Researcher: An exposed valine on a strand of Legionella guanine deaminase sits amid the site covered by a 63-residue minibinder.

The target sequence is: MTNFIKRTIQLATENVKQGGRPFACIITKNNVIVAEGTNQVAQTKDPTAHAEIVAIRTATAKLKTEHLIDCEFFILAHPCPMCLAAMYYCSPLKVTFITTRDEYKKYYEDHRKYFTLDNFYGEFAKSWQERNMPMEHHADPEGIEVYKLWQKMNQSSNPKS

The starting binder, our first reference, is: QPPLTRVEEILVDLIYAMGMESREDARELMDWFKDIGWDEADMTELIRMNALQAPEIAARLDQ

Structure prediction before any mutation:
Amino acid sequence: MTNFIKRTIQLATENVKQGGRPFACIITKNNVIVAEGTNQVAQTKDPTAHAEIVAIRTATAKLKTEHLIDCEFFILAHPCPMCLAAMYYCSPLKVTFITTRDEYKKYYEDHRKYFTLDNFYGEFAKSWQERNMPMEHHADPEGIEVYKLWQKMNQSSNPKS
Amino acid sequence: QPPLTRVEEILVDLIYAMGMESREDARELMDWFKDIGWDEADMTELIRMNALQAPEIAARLDQ
């Protein structure tokens, strides 16, 4: 436990010294580190390259599974909504975070057009009609045919209820 | 079945040191990694990634 927290801090510190943003994540399986990630957004210009996303992609590729059900996450900071959702898709045993948003926002800002670090959970929780980012539902009956095709091609795997 | 390679023995010892209940359970996890297609390069990378947690075990890679 303490060693994983210290390693997470060390990774983030090293990333900052190299010009990266101050975030890191490690993923363990049975107390063995199987993946490490740092925020790579500045280095790659990929706005999704948060430490948690980098670590998930590494872990799932190495373990050849989308299910990290016997894994634990250690992250420098309480996750943003994108990373929180990504971890939910992995179904992990536990997520441990070291700093809170109230703590780190005093030292780190991330200005975006439709949200701030102070309100991003509230923005994402809105119904799509109320979001600051404009969204439109444009119905087309051909859209649902893709899902009918999926169901037809996978019907043998669907149990009757 | 063939004996464990040097890297495999180091990895089993590392997994066991991390808190696995028995060395047999540690061996089963190492076997699972092999079953999903890990080679010795993959196992070596894992051992090095965990060197801070098990420095004396990881140092055996260099012997």
């Amino acid at each position: 436990m303490t060693n994983f927290i210290k390693r997470t801090i060390q990774l983030a510190t090293e990333n900052v010294k190299q010009g990266g943003r101050p975030f890191a994540c490690i993923i363990t399986k049975n107390n063995v580190i199987v993946a490490e990630g740092t925020n790579q957004v500045a280095q790659t210009k990929d706005p999704t390259a948060h430490a948690e996303i980098v670590a998930i992609r590494t872990a799932t590729a190495k373990l050849k599974t989308e299910h990290l059900i016997d894994c634990e996450f250690f992250i420098l900071a309480h996750p943003c909504p994108m990373c929180l959702a990504a971890m939910y898709y992995c179904s992990p045993l536990k997520v441990t975070f070291i700093t809170t948003r109230d703590e780190y926002k005093k030292y780190y800002e991330d200005h975006r057009k439709y949200f701030t670090l102070d309100n991003f959970y509230g923005e994402f929780a809105k119904s799509w009609q109320e979001r600051n980012m404009p969204m439109e539902h444009h119905a087309d009956p051909e859209g649902i045919e893709v899902y009918k095709l999926w169901q037809k091609m996978n019907q043998s795997s669907n149990p009757k209820s | 079945q063939p004996p464990l390679t040097r890297v495999e023995e180091i990895l089993v010892d590392l997994i066991y040191a991390m808190g696995m209940e028995s060395r047999e359970d540690a061996r089963e996890l190492m076997d699972w990694f092999k079953d999903i297609g890990w080679d010795e390069a993959d196992m070596t990378e894992l051992i090095r990634m965990n060197a801070l947690q098990a420095p004396e075990i990881a140092a055996r890679l260099d012997q």

Modeller: That is target Val32. All structures and binding effects here are inferred by computation, not observed.

Researcher: What does F33L/W38F/Q53N do? Binder Phe33 touches target Leu63, Trp38 hydrogen-bonds to the target's Lys62 backbone, and Gln53 grazes the target around Asn3.

Modeller: It is predicted to impair binding. Asn53 hydrogen-bonds to Asn3, but Phe38 loses the backbone bond and Leu33 hardly reaches Leu63. Either loss might be responsible.

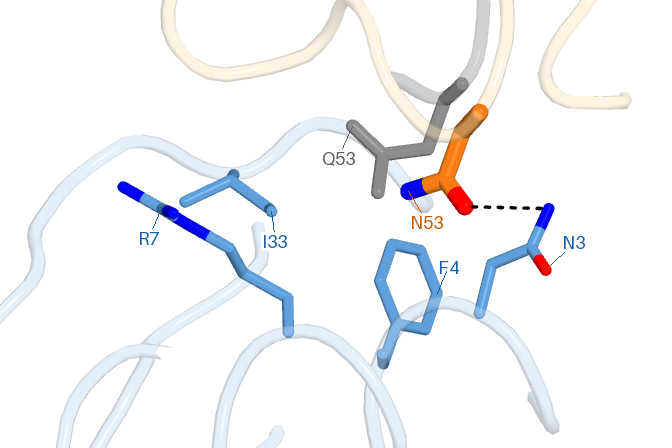
Q53N, old side chain gray and new orange, with target Asn3, Phe4, Arg7 and Ile33 in blue. Throughout, dashed lines are the polar contacts of just the one model drawn; only those that persist from model to model count as bonds in the text.

Researcher: And W32L/N50M? Trp32 lies against target Lys29 and Leu63, while Asn50 hydrogen-bonds to the target's Ile33 backbone.

Modeller: Predicted binding is far weaker, with no reliable pose. Leucine offers less surface and methionine cannot replace the amide's hydrogen bond, so both may contribute.

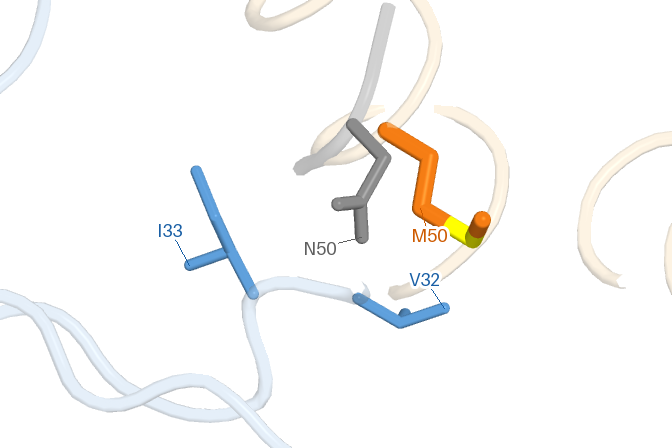
N50M overlaid on the reference pose, with target Val32 and Ile33.

Researcher: What about M49N? Met49, in helix 3, spans the target strand from Ile33 to Glu36.

Modeller: This mutant is far less likely to bind, by the model, and finds no convincing placement. Short, polar asparagine probably cannot cover that stretch.

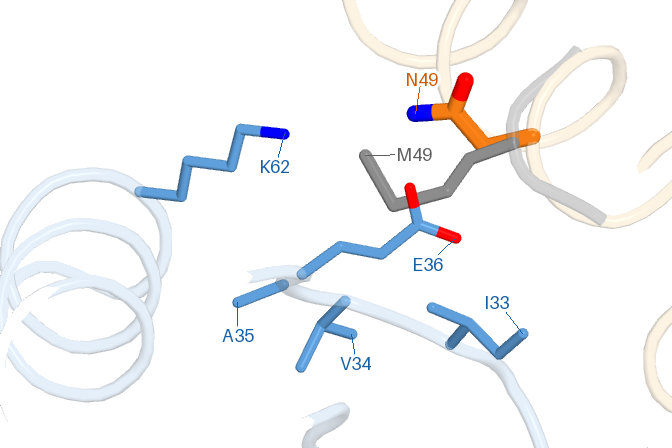
M49N with target Ile33 through Glu36 and Lys62.

Researcher: And L29F/W38F/L52I? Leu29 meets target Asn30, Trp38 holds target Lys62, and Leu52 brushes target Arg7 and Gln10.

Modeller: It is predicted to improve binding and becomes the reference. Phe29 reaches target Lys29, Asn30 and Val32, Phe38 stays against Lys62 without the hydrogen bond, and Ile52 settles against Arg7. Broader packing may outweigh binder Leu14 and Met18 leaving Val32, though no replacement is isolated.

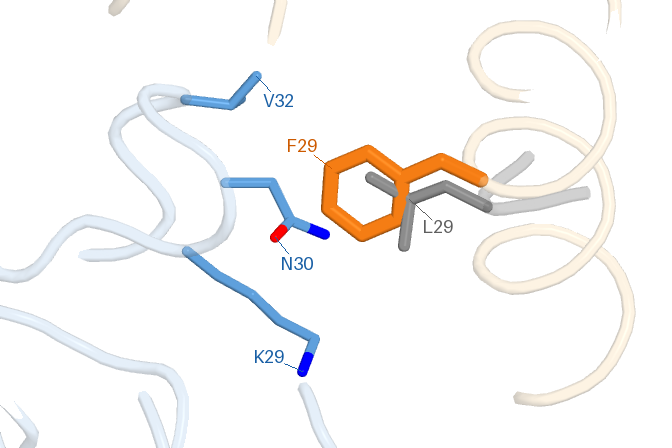
L29F with target Lys29, Asn30 and Val32.

Researcher: How does W32D/L46T fare? Trp32 covers target Lys29 and Leu63, and Leu46 covers target Val32 and Val34.

Modeller: It is predicted to diminish binding sharply. Asp32 makes no lasting contact and Thr46 only skims the strand, suggesting that small polar groups leave these nonpolar surfaces uncovered.

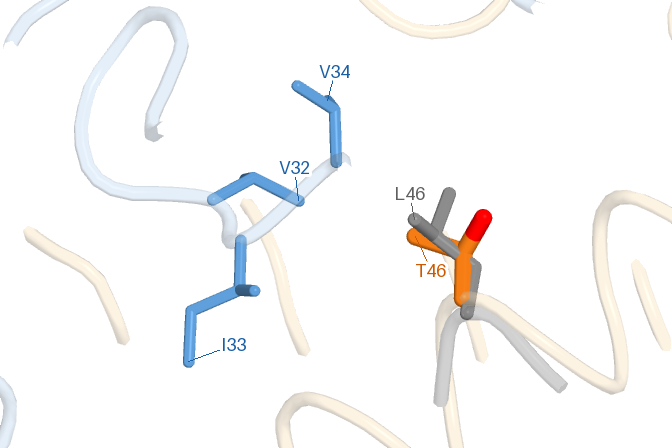
L46T with target Val32, Ile33 and Val34.

Researcher: And D39T/Q53G? Loop residue Asp39 has no stable partner, while Gln53 now rests against target Asn3 and Phe4.

Modeller: Predicted binding is stronger, so both replacements carry forward. Thr39 stays unengaged and Gly53 hardly meets Asn3, but binder Met18, Phe38 and Ile52 gain target Phe4, Leu63 and Lys6, respectively. The benefit may come indirectly, through altered seating.

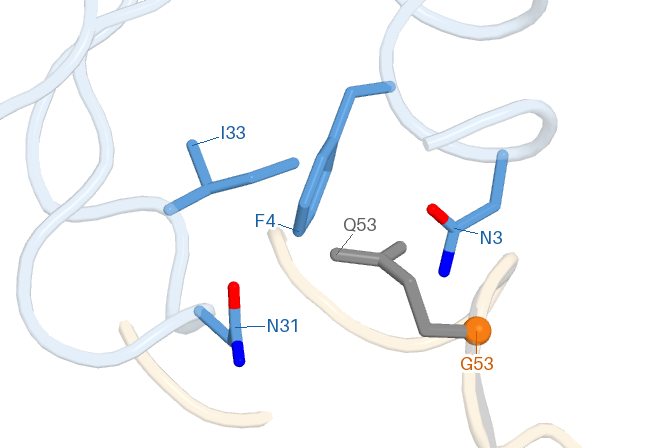
Q53G with target Asn3, Phe4, Asn31 and Ile33.

Researcher: What of L46V/I52E? Leu46 contacts target Val34, and Ile52 contacts target Lys6 and Arg7.

Modeller: Predicted binding is essentially unchanged, and the reference stays. Val46 only grazes the strand, while Glu52 hydrogen-bonds to target Gln10 and binder Met49 gains target Ala35. Gains and losses may cancel.

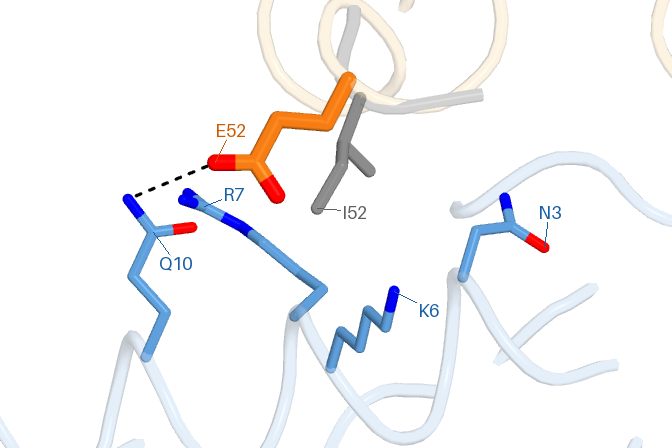
I52E with target Asn3, Lys6, Arg7 and Gln10.

Researcher: And T44R? Thr44, in helix 3, has no persistent target contact.

Modeller: It is about as likely to bind, by the model, and is not kept. Arg44 finds no partner either, which probably explains the indifference.

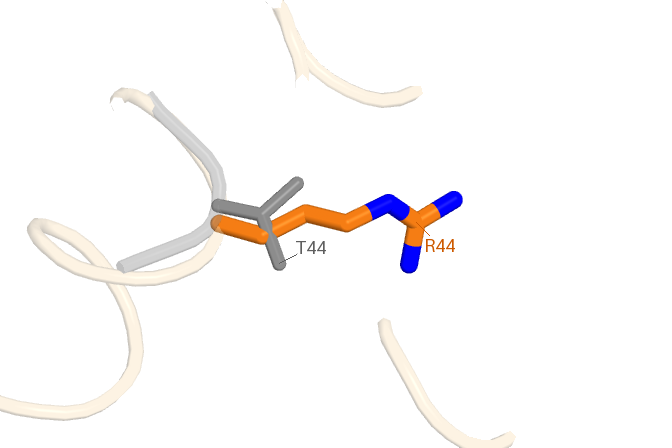
T44R, with no target residue near enough to draw.

Researcher: What about I36Y/M49L? Ile36 touches target Leu63 and hydrogen-bonds through its backbone to target Lys64; Met49 lies along the strand.

Modeller: Predicted binding is much weaker, without a dependable pose. Tyrosine may crowd Leu63, or branched leucine may fit the strand poorly.

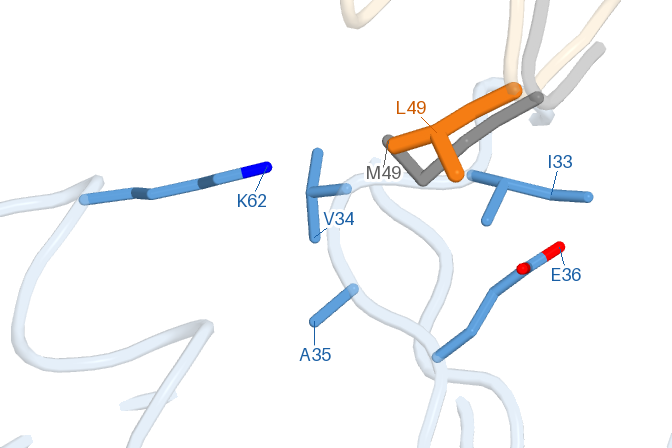
M49L with target Ile33 through Glu36 and Lys62.

Researcher: And F29H/I36D? Phe29 covers target Lys29, Asn30 and Val32, while Ile36 adjoins target Leu63.

Modeller: The pair is predicted to impair binding severely. No clear pose emerges, plausibly because both replacements make the nonpolar face of helix 2 more polar.

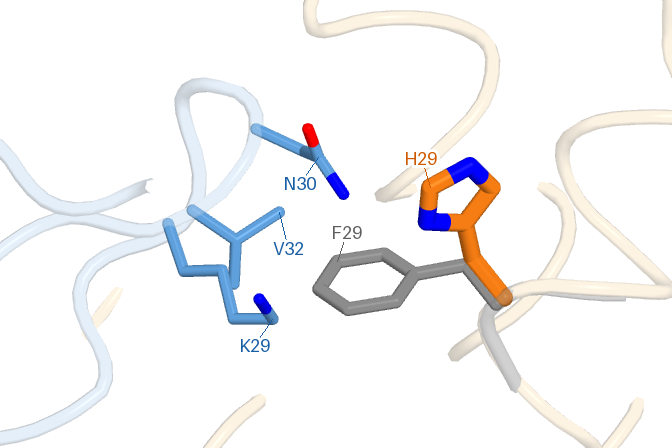
F29H overlaid on the reference pose, with target Lys29, Asn30 and Val32.

Researcher: How about L46E/M49V? Both original side chains touch target Val34.

Modeller: This mutant is much less likely to bind, by the model. Glu46 forms a salt bridge with target Lys62 as binder Glu45 loses its own, and Val49 retains only target Ile33 and Glu36. Lost packing over Val34 is a likely cost.

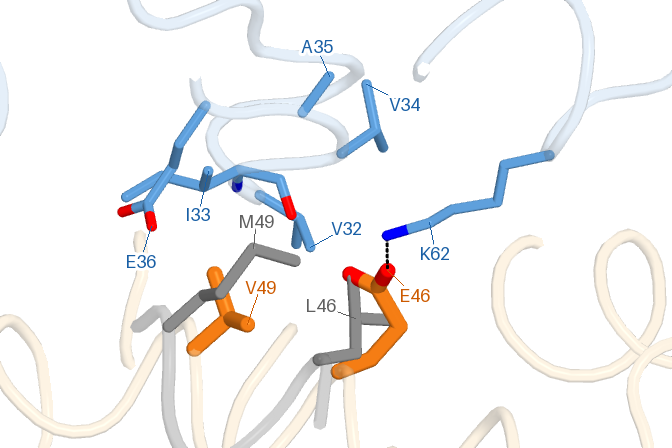
L46E/M49V with target Val32 through Glu36 and Lys62.

Researcher: And I15E/F38R/I52L? Ile15 skims target Val32, Phe38 meets target Lys62 and Leu63, and Ile52 meets target Lys6 and Arg7.

Modeller: It is predicted to diminish binding greatly, leaving the pose uncertain. A charge beside Val32, or arginine near positive Lys62, could be unfavorable.

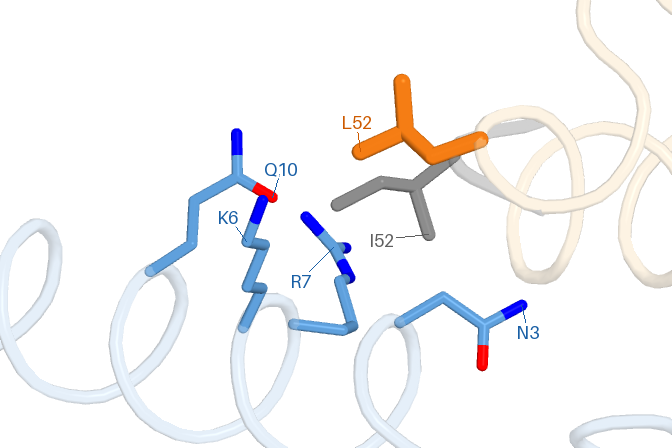
I52L overlaid on the reference pose, with target Asn3, Lys6, Arg7 and Gln10.

Researcher: What does M18L/F29H do? Met18, in helix 1, touches target Phe4 and Asn31; Phe29 spans target Lys29, Asn30 and Val32.

Modeller: Predicted binding is far weaker. Leu18 engages Asn31 and Val32, but His29 keeps only Asn30, which binder Met20 releases. The smaller, more polar ring may cover this turn poorly, though Leu18 could contribute.

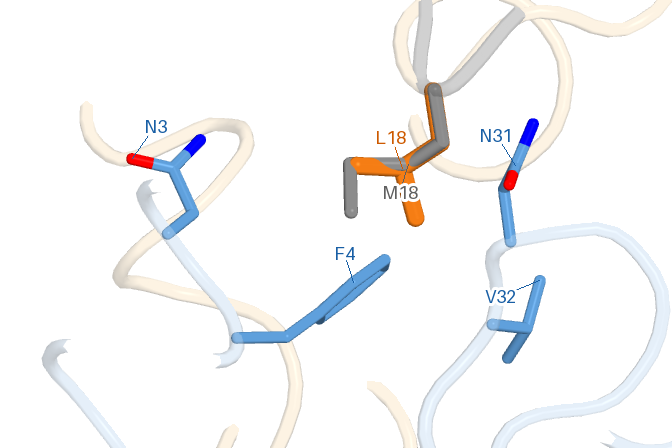
M18L with target Asn3, Phe4, Asn31 and Val32.

Researcher: And F29I/L46D? Phe29 sits over that same turn, and Leu46 against target Val34.

Modeller: By the model, it is far less likely to bind and has no settled pose. Losing the ring and burying a carboxylate beside valine are both plausible causes.

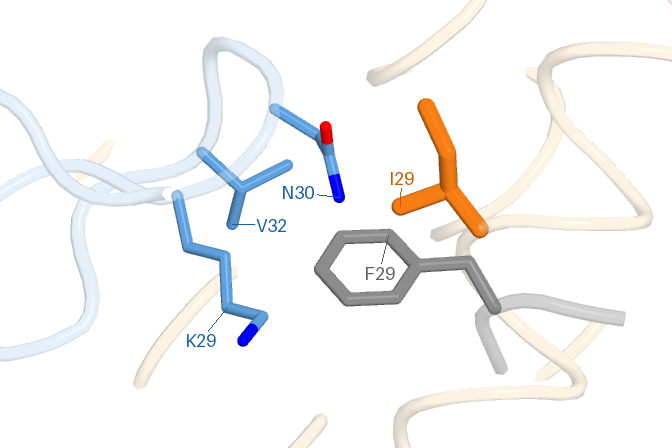
F29I with target Lys29, Asn30 and Val32.

Researcher: What about W32M/F33W/I36M in helix 2? Trp32 and Ile36 share target Leu63, while Phe33 touches target Val34.

Modeller: It is predicted to impair binding heavily, with no trustworthy placement. All remain hydrophobic, so shape probably matters too.

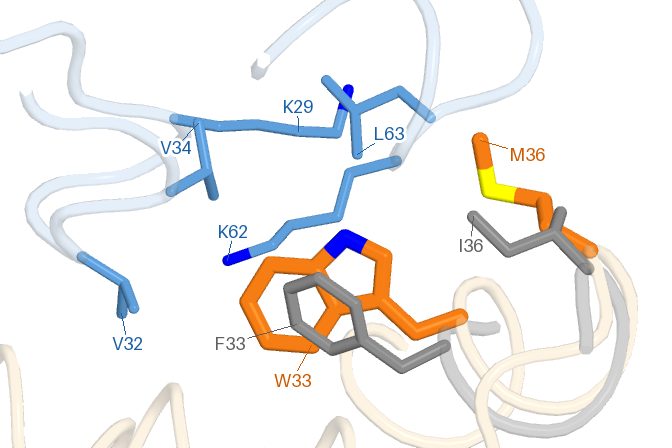
F33W/I36M with target Lys29, Val32, Val34, Lys62 and Leu63.

Researcher: And M18W/G53R? Met18 contacts target Phe4 and Asn31, and Gly53 just reaches target Asn3.

Modeller: Predicted binding is much weaker, and the pose is unresolved. Either larger side chain might crowd the start of the target's first helix.

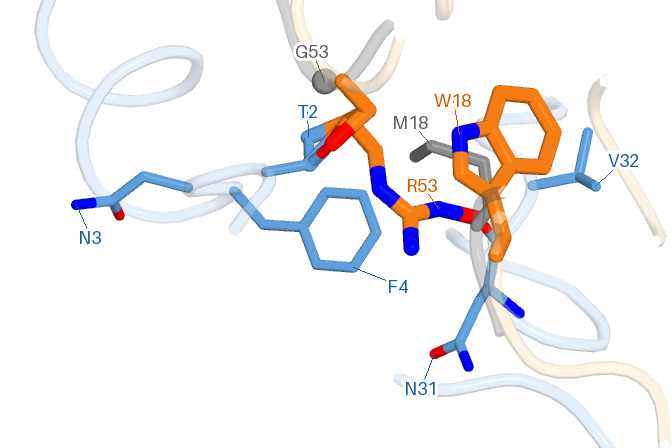
M18W/G53R with target Thr2, Asn3, Phe4, Asn31 and Val32.

Researcher: How does M18R/W32Y/F38Q fare? Met18 adjoins target Phe4 and Asn31, Trp32 target Lys29 and Leu63, and Phe38 target Lys62 and Leu63.

Modeller: It is predicted to diminish binding steeply. Tyr32 preserves its contacts, while Arg18 and Gln38 hydrogen-bond to the backbones of Asn31 and Lys62. Those bonds apparently cannot repay lost nonpolar packing and the loss of binder Glu45's salt bridge.

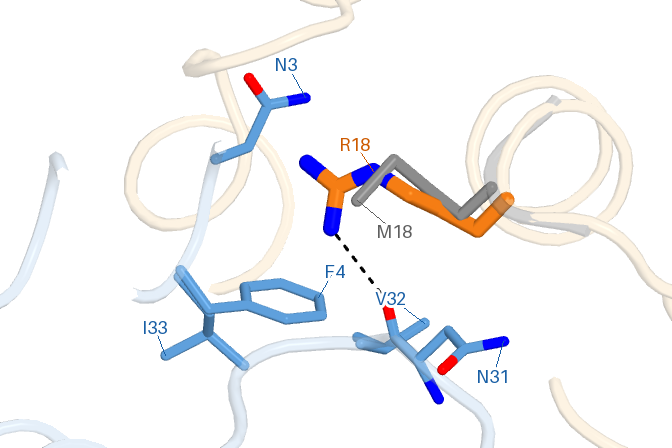
M18R with target Asn3, Phe4, Asn31, Val32 and Ile33.

Researcher: And L46I? Leu46 rests against target Val34.

Modeller: It is predicted to boost binding and becomes the reference. Ile46 keeps Val34, while binder Leu14 and Met18 regain target Val32, with Met18 leaving target Asn31. Moving the branch at constant size may seat the helices more snugly.

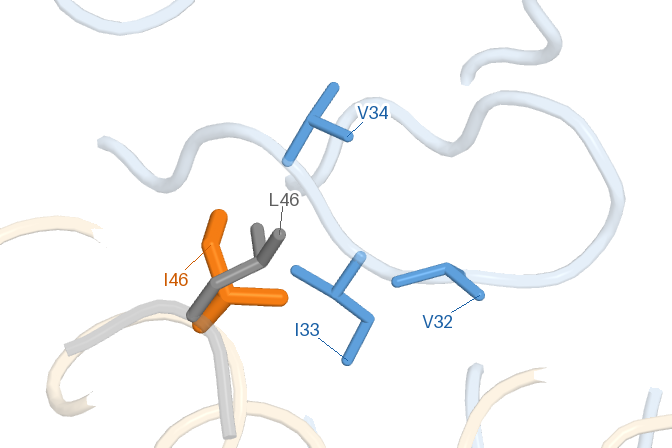
L46I with target Val32, Ile33 and Val34.

Researcher: What about M49I? Met49 runs along target Ile33, Val34, Ala35 and Glu36.

Modeller: Predicted binding is weaker. Ile49 misses Val34 and Ala35, and binder Leu14 and Met18 lose target Val32. Methionine's unbranched reach seems important, consistent with the asparagine, leucine and valine mutants.

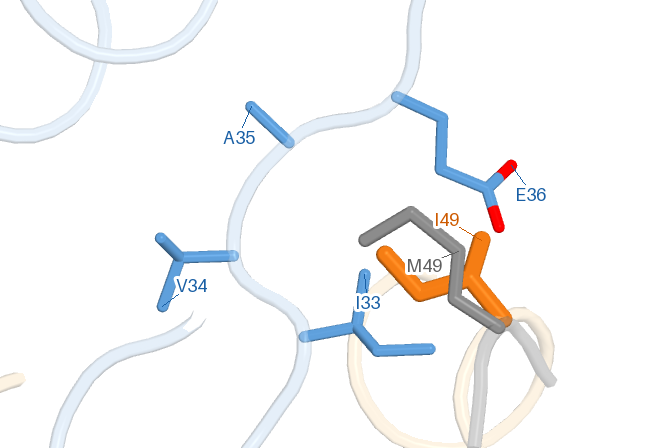
M49I with target Ile33 through Glu36.

Researcher: Which design is best overall?

Modeller: The one carrying L29F/W38F/D39T/L46I/L52I/Q53G, with far stronger predicted binding than the start and a confidently modelled interface.

Its sequence is: QPPLTRVEEILVDLIYAMGMESREDAREFMDWFKDIGFTEADMTEIIRMNAIGAPEIAARLDQ

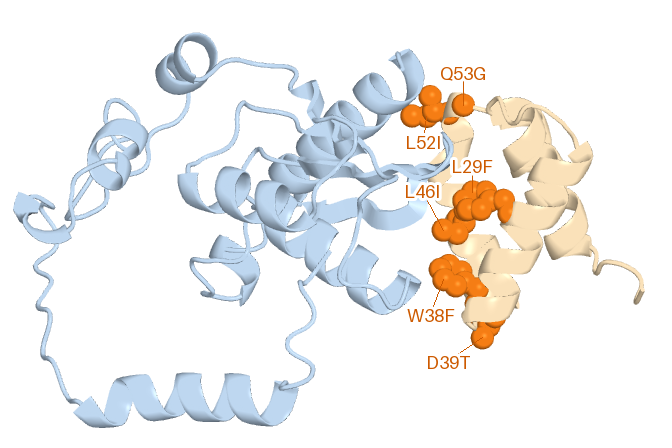
The final complex, target pale blue and binder pale orange, with side chains changed from the start as orange spheres.

Researcher: So what does this target want from a binder?

Modeller: The predictions favor closely fitted nonpolar cover over the target strand around Val32 and Val34. The clearest evidence, from single replacements, supports long, flexible methionine at binder position 49 and isoleucine at 46. Combined replacements suggest aromatic rings at 29, 32, 33 and 38, plus Ile36, covering the strand, its turn and target Leu63. Near the target's first helix, the favored binder has Met18, Ile52 and tiny Gly53.

It also keeps polar anchors: binder Asn50 to the target's Ile33 backbone, Glu45 to target Lys62, and the Ile36 backbone to target Lys64. The predictions disfavor shorter or branched side chains at 49 and, less separably, polar groups at 29, 36, 38 or 46, smaller residues at 32, and added bulk at 18 and 53.